How does a small helical protein grip a surface that mixes greasy side chains with acidic ones and exposed backbone? It has to cover the nonpolar parts without stranding polar groups that were content in water. The target here is elongation factor 1-beta from Methanococcus maripaludis, and the binder is a 91-residue miniprotein. Every structure and binding change below comes from computation, with nothing measured at the bench.

Target sequence: MATVIAKVKVMPTSPEVDKESLKATLKELVENNDAKCRGVSDEPLAFGLYTVFVMVEMEEKEGGMDPIEEAMNALENVESAEVVELSLV

Starting binder: SNNDLSDADVRALKSQYRAVVDWAGTAVRRLRRRYGDRVSEADLRRAEDILARIQAQFRIVEAAPEPTRAQVVALRDLVLELIALIKRLKQ

Predicted structure:
Amino acid sequence: MATVIAKVKVMPTSPEVDKESLKATLKELVENNDAKCRGVSDEPLAFGLYTVFVMVEMEEKEGGMDPIEEAMNALENVESAEVVELSLV
Amino acid sequence: SNNDLSDADVRALKSQYRAVVDWAGTAVRRLRRRYGDRVSEADLRRAEDILARIQAQFRIVEAAPEPTRAQVVALRDLVLELIALIKRLKQ
């Protein structure tokens, strides 16, 4: 059974979303969905917007990252969440 | 003094602007999809009109070999206008 490592690109709904609060929410979400959060980072974008990257580790299973990606997209302060890198370890 | 941006620096800035423009498109589509029954058609059309202006201004910025401050400020102001409108409409 292989371990999946995924990098999720998350965009907030506005520059006013508190970056540290969003990062904490995303970490908790991952860990409540049968996965391990390997790290959460952020990068500035233009005009006060920022991007958050979440590194997710999970066992390979049916549905893969879909439940986590769906849950992230449902968060009030998330405009989009998209897996941008996926690898087997 | 070294006040000139390299070609790579200009490309990196344009890539950041493109990401914001993509974000704006997603935000307006989500506004219509998730708030369309609570927001008037006139307000939805206003958000879409601002998005079209963002996209047009980005084309100007993208086409410029080195975008001017005024061109970038115009793009920023439109993005901030959209953010403010969407926030108000979601209340």

The binder's first and third helices face a site made of strands and loops, including the target's Met11 to Glu16, Leu45 to Leu49, and Glu79.

## Positions 16, 23 and 83

The binder's Gln16 grazes target Leu45 and Ala46, and its Ile83 rests on Pro15. Its Trp23 lies against Met11, Thr13, Leu49 and Glu79 and hydrogen-bonds to the Pro12 backbone. What do p.Gln16Tyr, p.Trp23Asp and p.Ile83Phe together do to binding?

They severely impair predicted binding, and no reliable pose emerges. Trading a large ring for a small acid near target Glu79 is a plausible cause, but the three replacements cannot be separated.

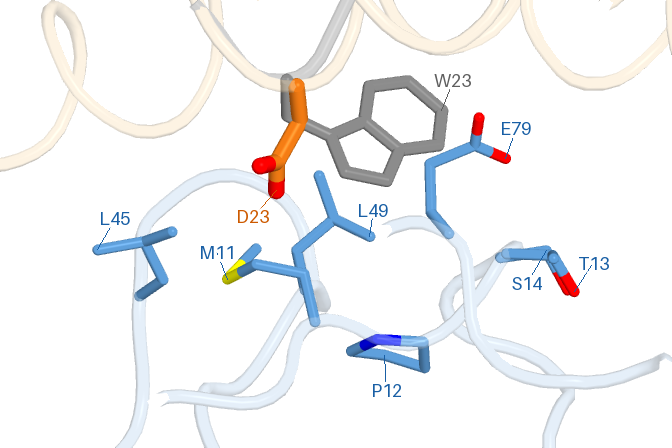
p.Trp23Asp laid onto the earlier pose near target Met11, Pro12, Leu49 and Glu79, with the old side chain gray, the new one orange and target residues blue. In every panel, a dashed line is a polar contact in that particular model; some don't hold up in repeat predictions, and the text doesn't count them.

## Methionine at 75

The binder's Leu75, on the third helix, touches target Phe47. If p.Leu75Met were the only difference, would binding stay the same?

Yes, it is predicted to stay about the same. Methionine also meets Phe47, so one flexible nonpolar side chain apparently stands in for another. Leucine stays.

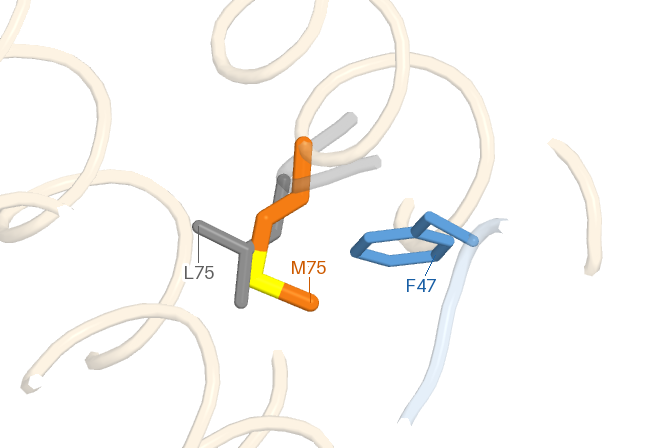
p.Leu75Met beside target Phe47.

## Arginine at 23

The binder's Trp23 spans the target from Met11 to Leu49 and Glu79. If we introduce p.Trp23Arg alone, does binding go down?

Yes, predicted binding drops steeply, and the mutant has no dependable pose. Arginine is long and can donate hydrogen bonds, but it probably cannot replace the indole's broad nonpolar face.

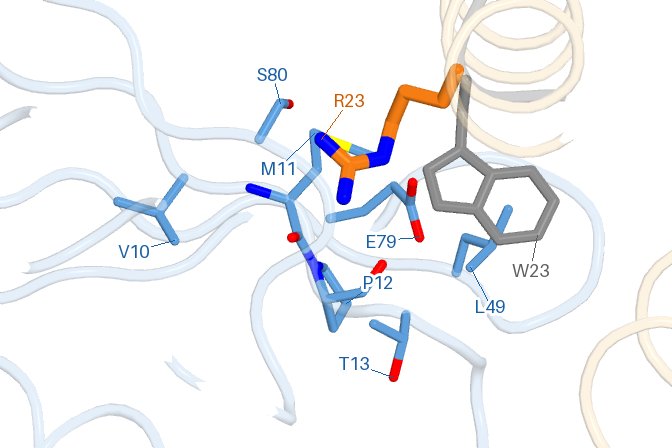
p.Trp23Arg laid onto the earlier pose among target Met11, Pro12, Thr13, Leu49 and Glu79.

## Positions 75, 83 and 90

On the third helix, Leu75 meets target Phe47, Ile83 meets Pro15, and Lys90 skims Thr13 and Glu79. Could p.Leu75Trp, p.Ile83Met and p.Lys90Leu weaken the interaction?

Yes, the prediction is weaker. Trp75 keeps Phe47, Met83 reaches Pro15, Phe47 and Leu49, and Leu90 finds no lasting partner. Despite new contacts from binder Ala27 and Leu80, Tyr17 loses target Ala46 and Phe47, and Val20 loses Ala46. Added bulk on one helix may be displacing the other.

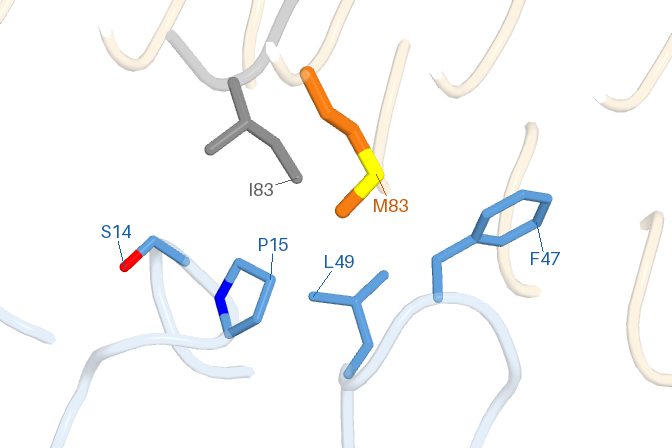
p.Ile83Met with target Ser14, Pro15, Phe47 and Leu49.

## Threonine at 87

The binder's Lys87 forms a salt bridge with target Glu16. With p.Lys87Thr, is binding tightened or loosened?

Seemingly neither, in the prediction. Thr87 makes no consistent contact, which suggests the bridge is worth little, as is common for ion pairs exposed to water. The mutant is not kept.

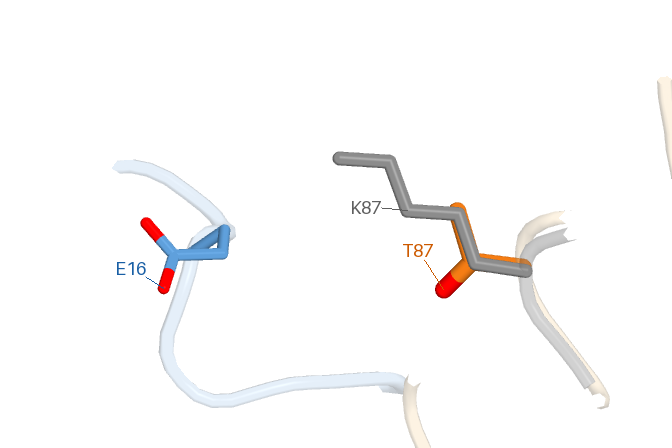
p.Lys87Thr near target Glu16.

## Leucine at 83

The binder's Ile83 sits against target Pro15. Would you expect its isomer, through p.Ile83Leu, to loosen the hold?

Yes, the modelled hold loosens. Leu83 touches Leu49 instead of Pro15, and binder Ala19 loses target Leu45. Moving the branch point may steer the side chain somewhere that unsettles the fit.

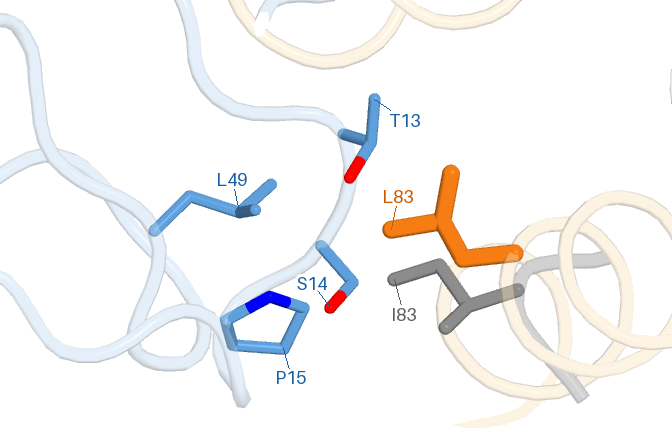
p.Ile83Leu with target Thr13, Ser14, Pro15 and Leu49.

## Serine at 83

What does p.Ile83Ser, a small polar substitute for the isoleucine on target Pro15, do to binding?

It leaves predicted binding essentially unchanged. Ser83 only brushes Thr13, Ser14 and Pro15. The Pro15 contact thus looks dispensable, and leucine's trouble was more likely where it put its bulk. Isoleucine stays.

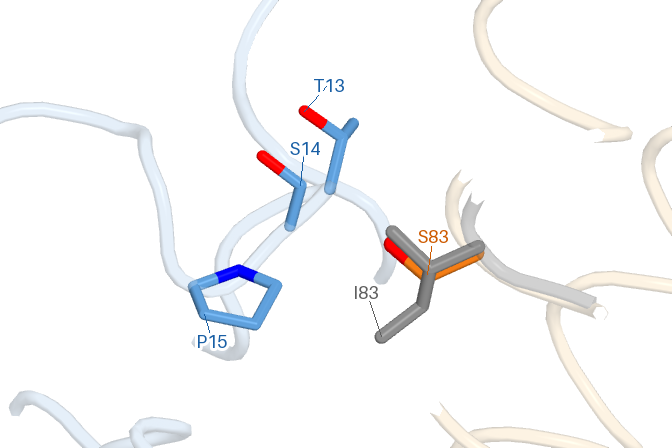
p.Ile83Ser beside target Thr13, Ser14 and Pro15.

## Positions 72, 75 and 83

The binder's Val72 and Leu75 both touch target Phe47, while Ile83 touches Pro15. If p.Val72Met, p.Leu75Trp and p.Ile83His were the only differences, would binding stay the same?

No, it is predicted to fall sharply, with no trustworthy pose. Crowding around Phe47 is possible, and both mutants containing Trp75 fare poorly, but neither isolates it.

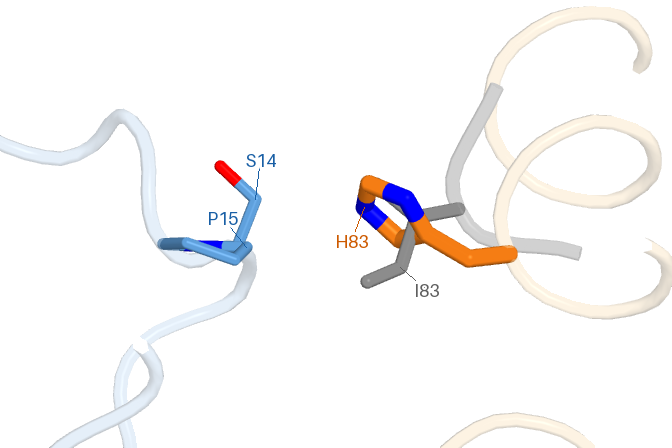
p.Ile83His near target Ser14 and Pro15.

## Positions 16, 17 and 30

On the first helix, Gln16 grazes target Leu45 and Ala46, Tyr17 covers Ala46 and Phe47, and Arg30 lies against Glu79, hydrogen-bonding to the backbone of Val78 and Glu79. If we introduce p.Gln16Ser, p.Tyr17Leu and p.Arg30Lys, does binding go down?

No, predicted binding goes up, and this mutant becomes the best design so far. Ser16 hydrogen-bonds to the Ala46 backbone, Leu17 keeps Phe47, and Lys30 adds a salt bridge with Glu79 to arginine's contacts. Either new polar link could help, though the credit belongs to the set.

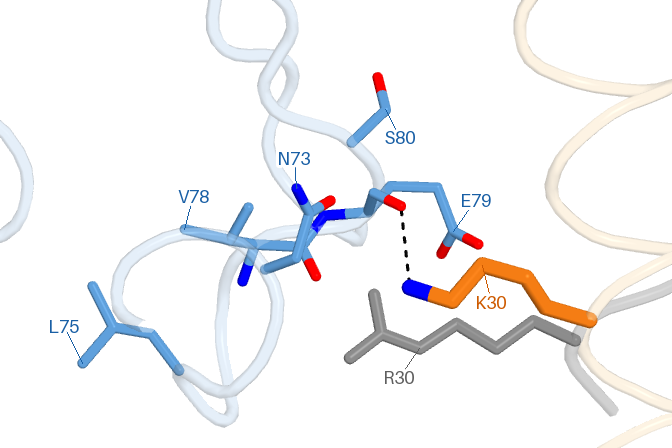
p.Arg30Lys with target Asn73, Val78, Glu79 and Ser80.

## Methionine at 79

The binder's Val79 is another neighbor of target Phe47. Could p.Val79Met weaken the interaction?

Unlikely; the prediction stays similar. Met79 still touches Phe47, and binder Val20 picks up target Leu45. There seems to be room for a longer side chain but no reward, so valine remains.

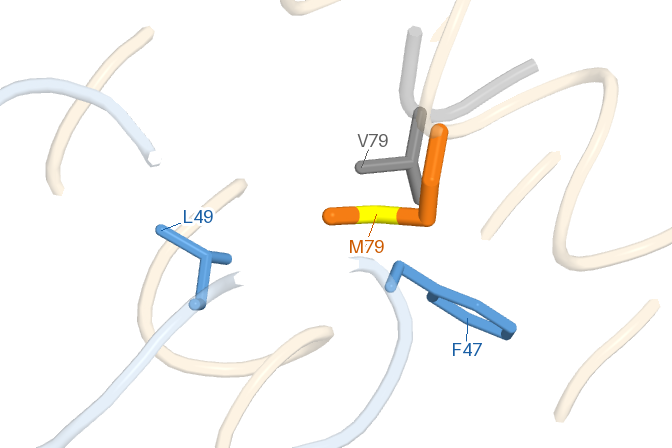
p.Val79Met with target Phe47 and Leu49.

## Positions 27, 76 and 87

The binder's Ala27 touches target Glu79, Arg76 lies against Phe47, and Lys87 pairs with Glu16. With p.Ala27Asn, p.Arg76Phe and p.Lys87Met, is binding tightened or loosened?

Greatly loosened, by the look of the model. Asn27 hydrogen-bonds to Glu79 and the Thr13 backbone, Phe76 meets Phe47, and Met87 touches Glu16 without a charge pair. Binder Arg34 and Leu80 gain contacts too, but Ser16 and Val20 lose target Ala46, and Leu17 loses Phe47. The first helix may be gaining at one end while slipping at the other.

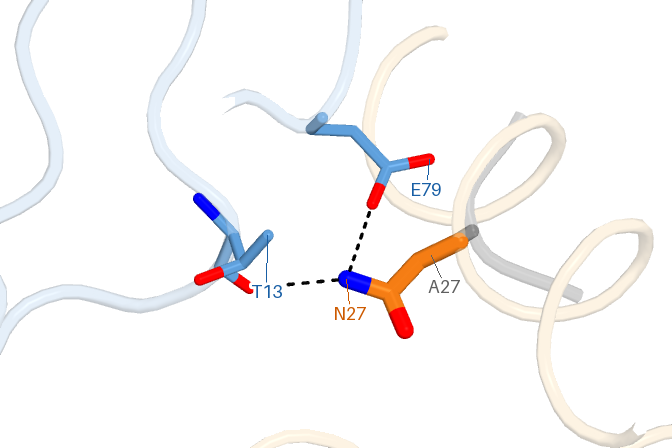
p.Ala27Asn with target Thr13 and Glu79.

## Arginine at 19

The binder's Ala19 rests on target Leu45. Would you expect p.Ala19Arg to loosen the hold?

Yes, the predicted hold loosens. Arg19 keeps Leu45 and forms a salt bridge with target Glu43, but binder Lys30 loses its bridge to Glu79. Reaching the new partner may pull the helix away from a more useful one.

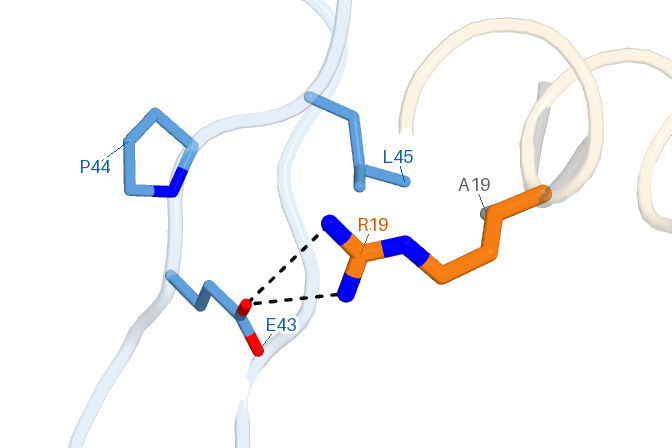
p.Ala19Arg with target Glu43, Pro44 and Leu45.

## Leucine at 20

The binder's Val20 nestles against target Ala46, Phe47 and Leu49. What does p.Val20Leu do to binding?

It badly impairs predicted binding. Leu20 keeps Phe47 and Leu49 but not Ala46. The binder also loses Ser16's hydrogen bond, Lys30's salt bridge and Leu75's contact with Phe47. Such scattered losses suggest that the longer side chain props the interface open.

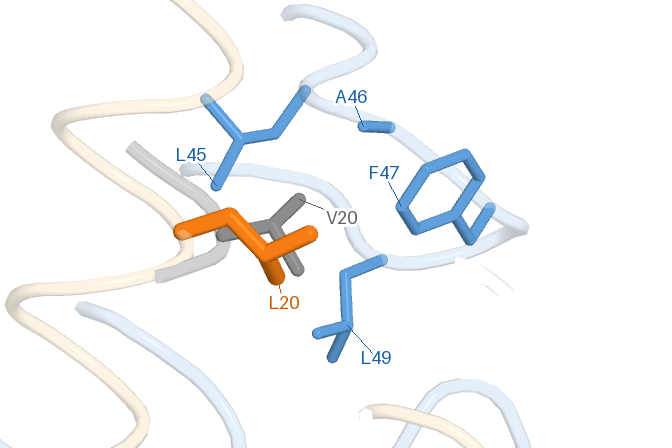
p.Val20Leu among target Leu45, Ala46, Phe47 and Leu49.

## Isoleucine at 20

Isoleucine shares the branching of Val20, which touches target Ala46, Phe47 and Leu49. If p.Val20Ile were the only difference, would binding stay the same?

No, it is predicted to decrease, though less than with leucine. Ile20 keeps those partners and adds Leu45, yet binder Trp23 loses Leu49 and Lys30 loses its salt bridge. Even one extra carbon seems too much here.

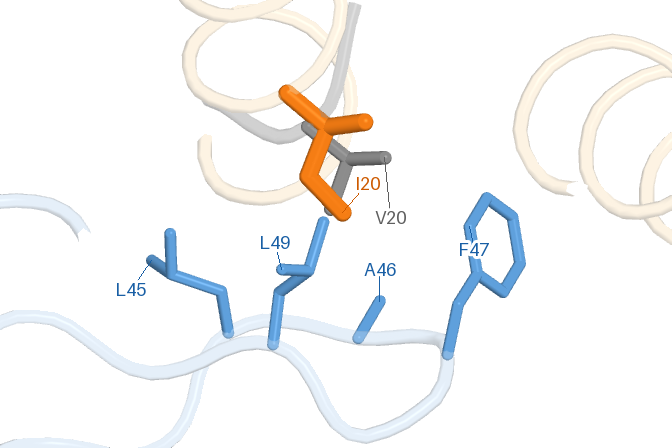
p.Val20Ile among target Leu45, Ala46, Phe47 and Leu49.

## Lysine at 27

The binder's Ala27 touches target Glu79. If we introduce p.Ala27Lys, does binding go down?

No, it rises in the prediction, and this mutant is now the best design so far. Lys27 lies along Glu79, forms a salt bridge with it and hydrogen-bonds to the Thr13 backbone. Binder Trp23 gains target Ser14, while Val20 loses Leu49. Lysine's reach and charge probably let it tie two target loops together.

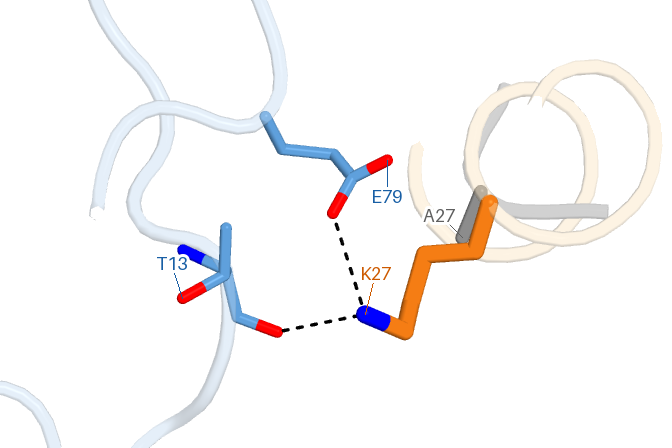
p.Ala27Lys with target Thr13 and Glu79.

## Isoleucine at 26

The binder's Thr26 now only skims target Glu79 and Ser80. Could p.Thr26Ile weaken the interaction?

Unlikely; predicted binding stays similar. Ile26 settles against Ser80, but a small polar partner presumably offers little nonpolar surface to bury. Threonine stays.

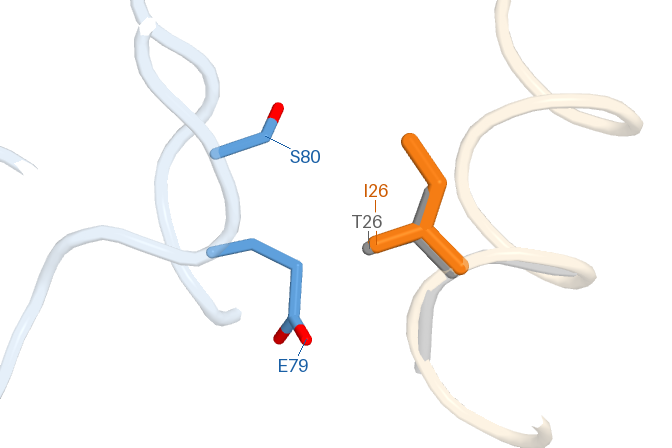
p.Thr26Ile near target Glu79 and Ser80.

## Leucine at 10

The binder's Val10, early in the first helix, has no regular contact with the target. With p.Val10Leu, is binding tightened or loosened?

Neither, as far as the model shows. Leu10 is also out of reach, which likely explains the indifference, and it is not adopted.

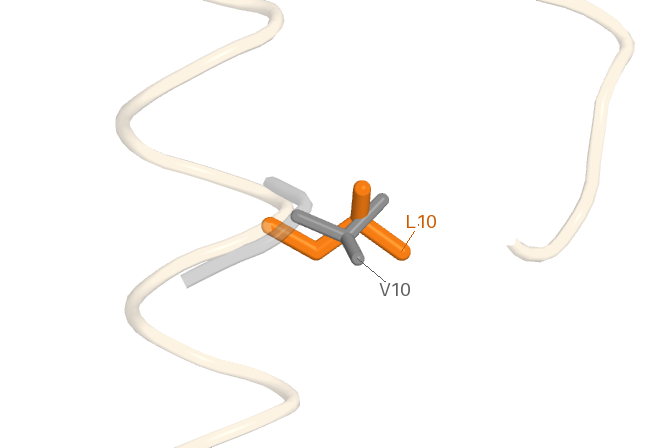
p.Val10Leu, with no target residue close enough to draw.

## Valine at 16

The binder's Ser16 hydrogen-bonds to the backbone of target Ala46. Would you expect p.Ser16Val to loosen the hold?

Yes, the computed hold loosens. Val16 touches Leu45 and Ala46 but has no hydroxyl to offer, and binder Val20 shifts from Ala46 to Leu45. Serine's hydrogen bond appears more valuable than the added grease.

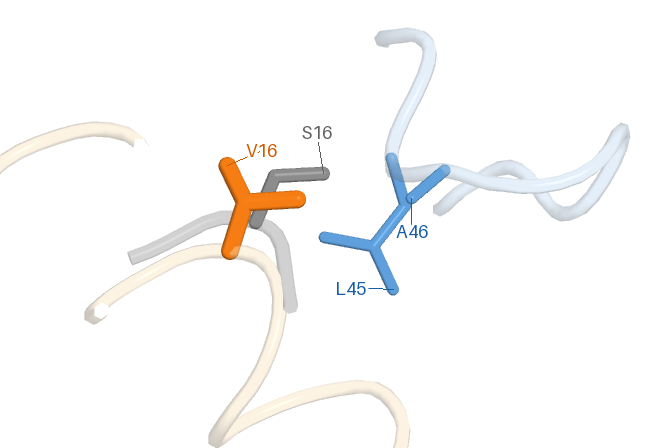
p.Ser16Val with target Leu45 and Ala46.

## Positions 27, 75 and 79

The binder's Lys27 links target Glu79 to the Thr13 backbone, while its Leu75 and Val79 touch Phe47. What do p.Lys27His, p.Leu75His and p.Val79Met do to binding?

They greatly impair predicted binding. His27 hydrogen-bonds to both of lysine's partners but lacks the salt bridge, while His75 and Met79 still meet Phe47. Met79 was tolerated alone on an earlier design, so suspicion falls on the histidines: lost charge at 27, added polarity at 75, or both.

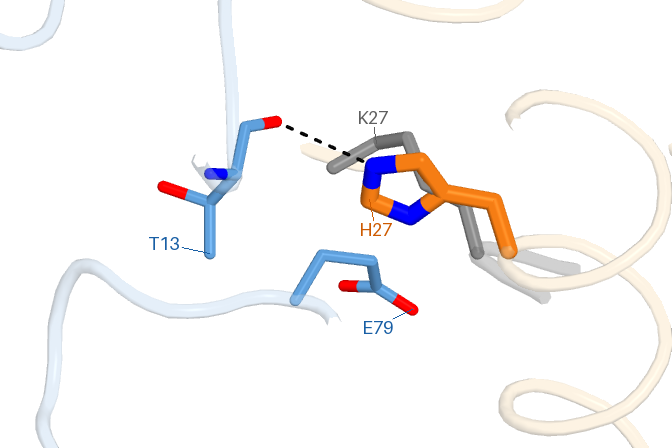
p.Lys27His with target Thr13 and Glu79.

## What this target wants

The best design overall carries p.Gln16Ser, p.Tyr17Leu, p.Ala27Lys and p.Arg30Lys. Its modelled interface is confident, and its predicted binding is far better than that of the starting binder.

Final binder: SNNDLSDADVRALKSSLRAVVDWAGTKVRKLRRRYGDRVSEADLRRAEDILARIQAQFRIVEAAPEPTRAQVVALRDLVLELIALIKRLKQ

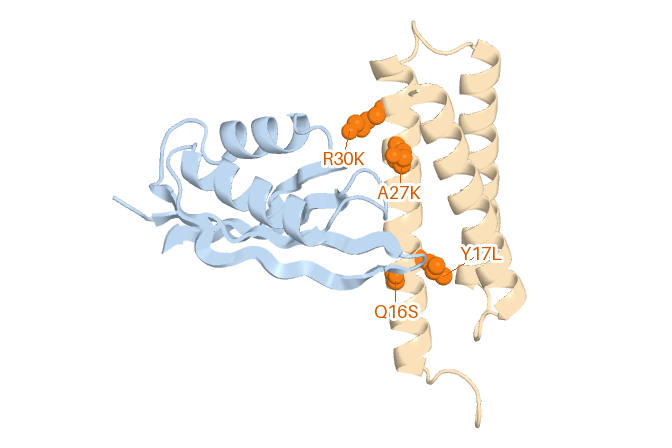
The final complex, with the target pale blue, the binder pale orange and the side chains that differ from the start as orange spheres.

The predictions favor a first helix anchored by Trp23 and held on either side. Toward one end, small residues fit against target Leu45 to Phe47: Ser16 with its backbone hydrogen bond, Ala19, and Val20. Toward the other, Lys27 and Lys30 pair with target Glu79 and bond to nearby backbone. The ring of Phe47 is surrounded by binder Leu17, Val20, Val72, Leu75, Arg76 and Val79, with methionine tolerated at 75 or 79. Binder positions 10, 26 and 87 look forgiving, and 83 accepts serine but not leucine.

They argue against replacing Trp23 with a charged residue, enlarging Val20, putting arginine at 19 or giving up the hydroxyl at 16. Combinations that put new rings beside target Phe47 also fare poorly. Above all, a new contact deserves caution when it costs the first helix its hold on target Ala46 or Glu79.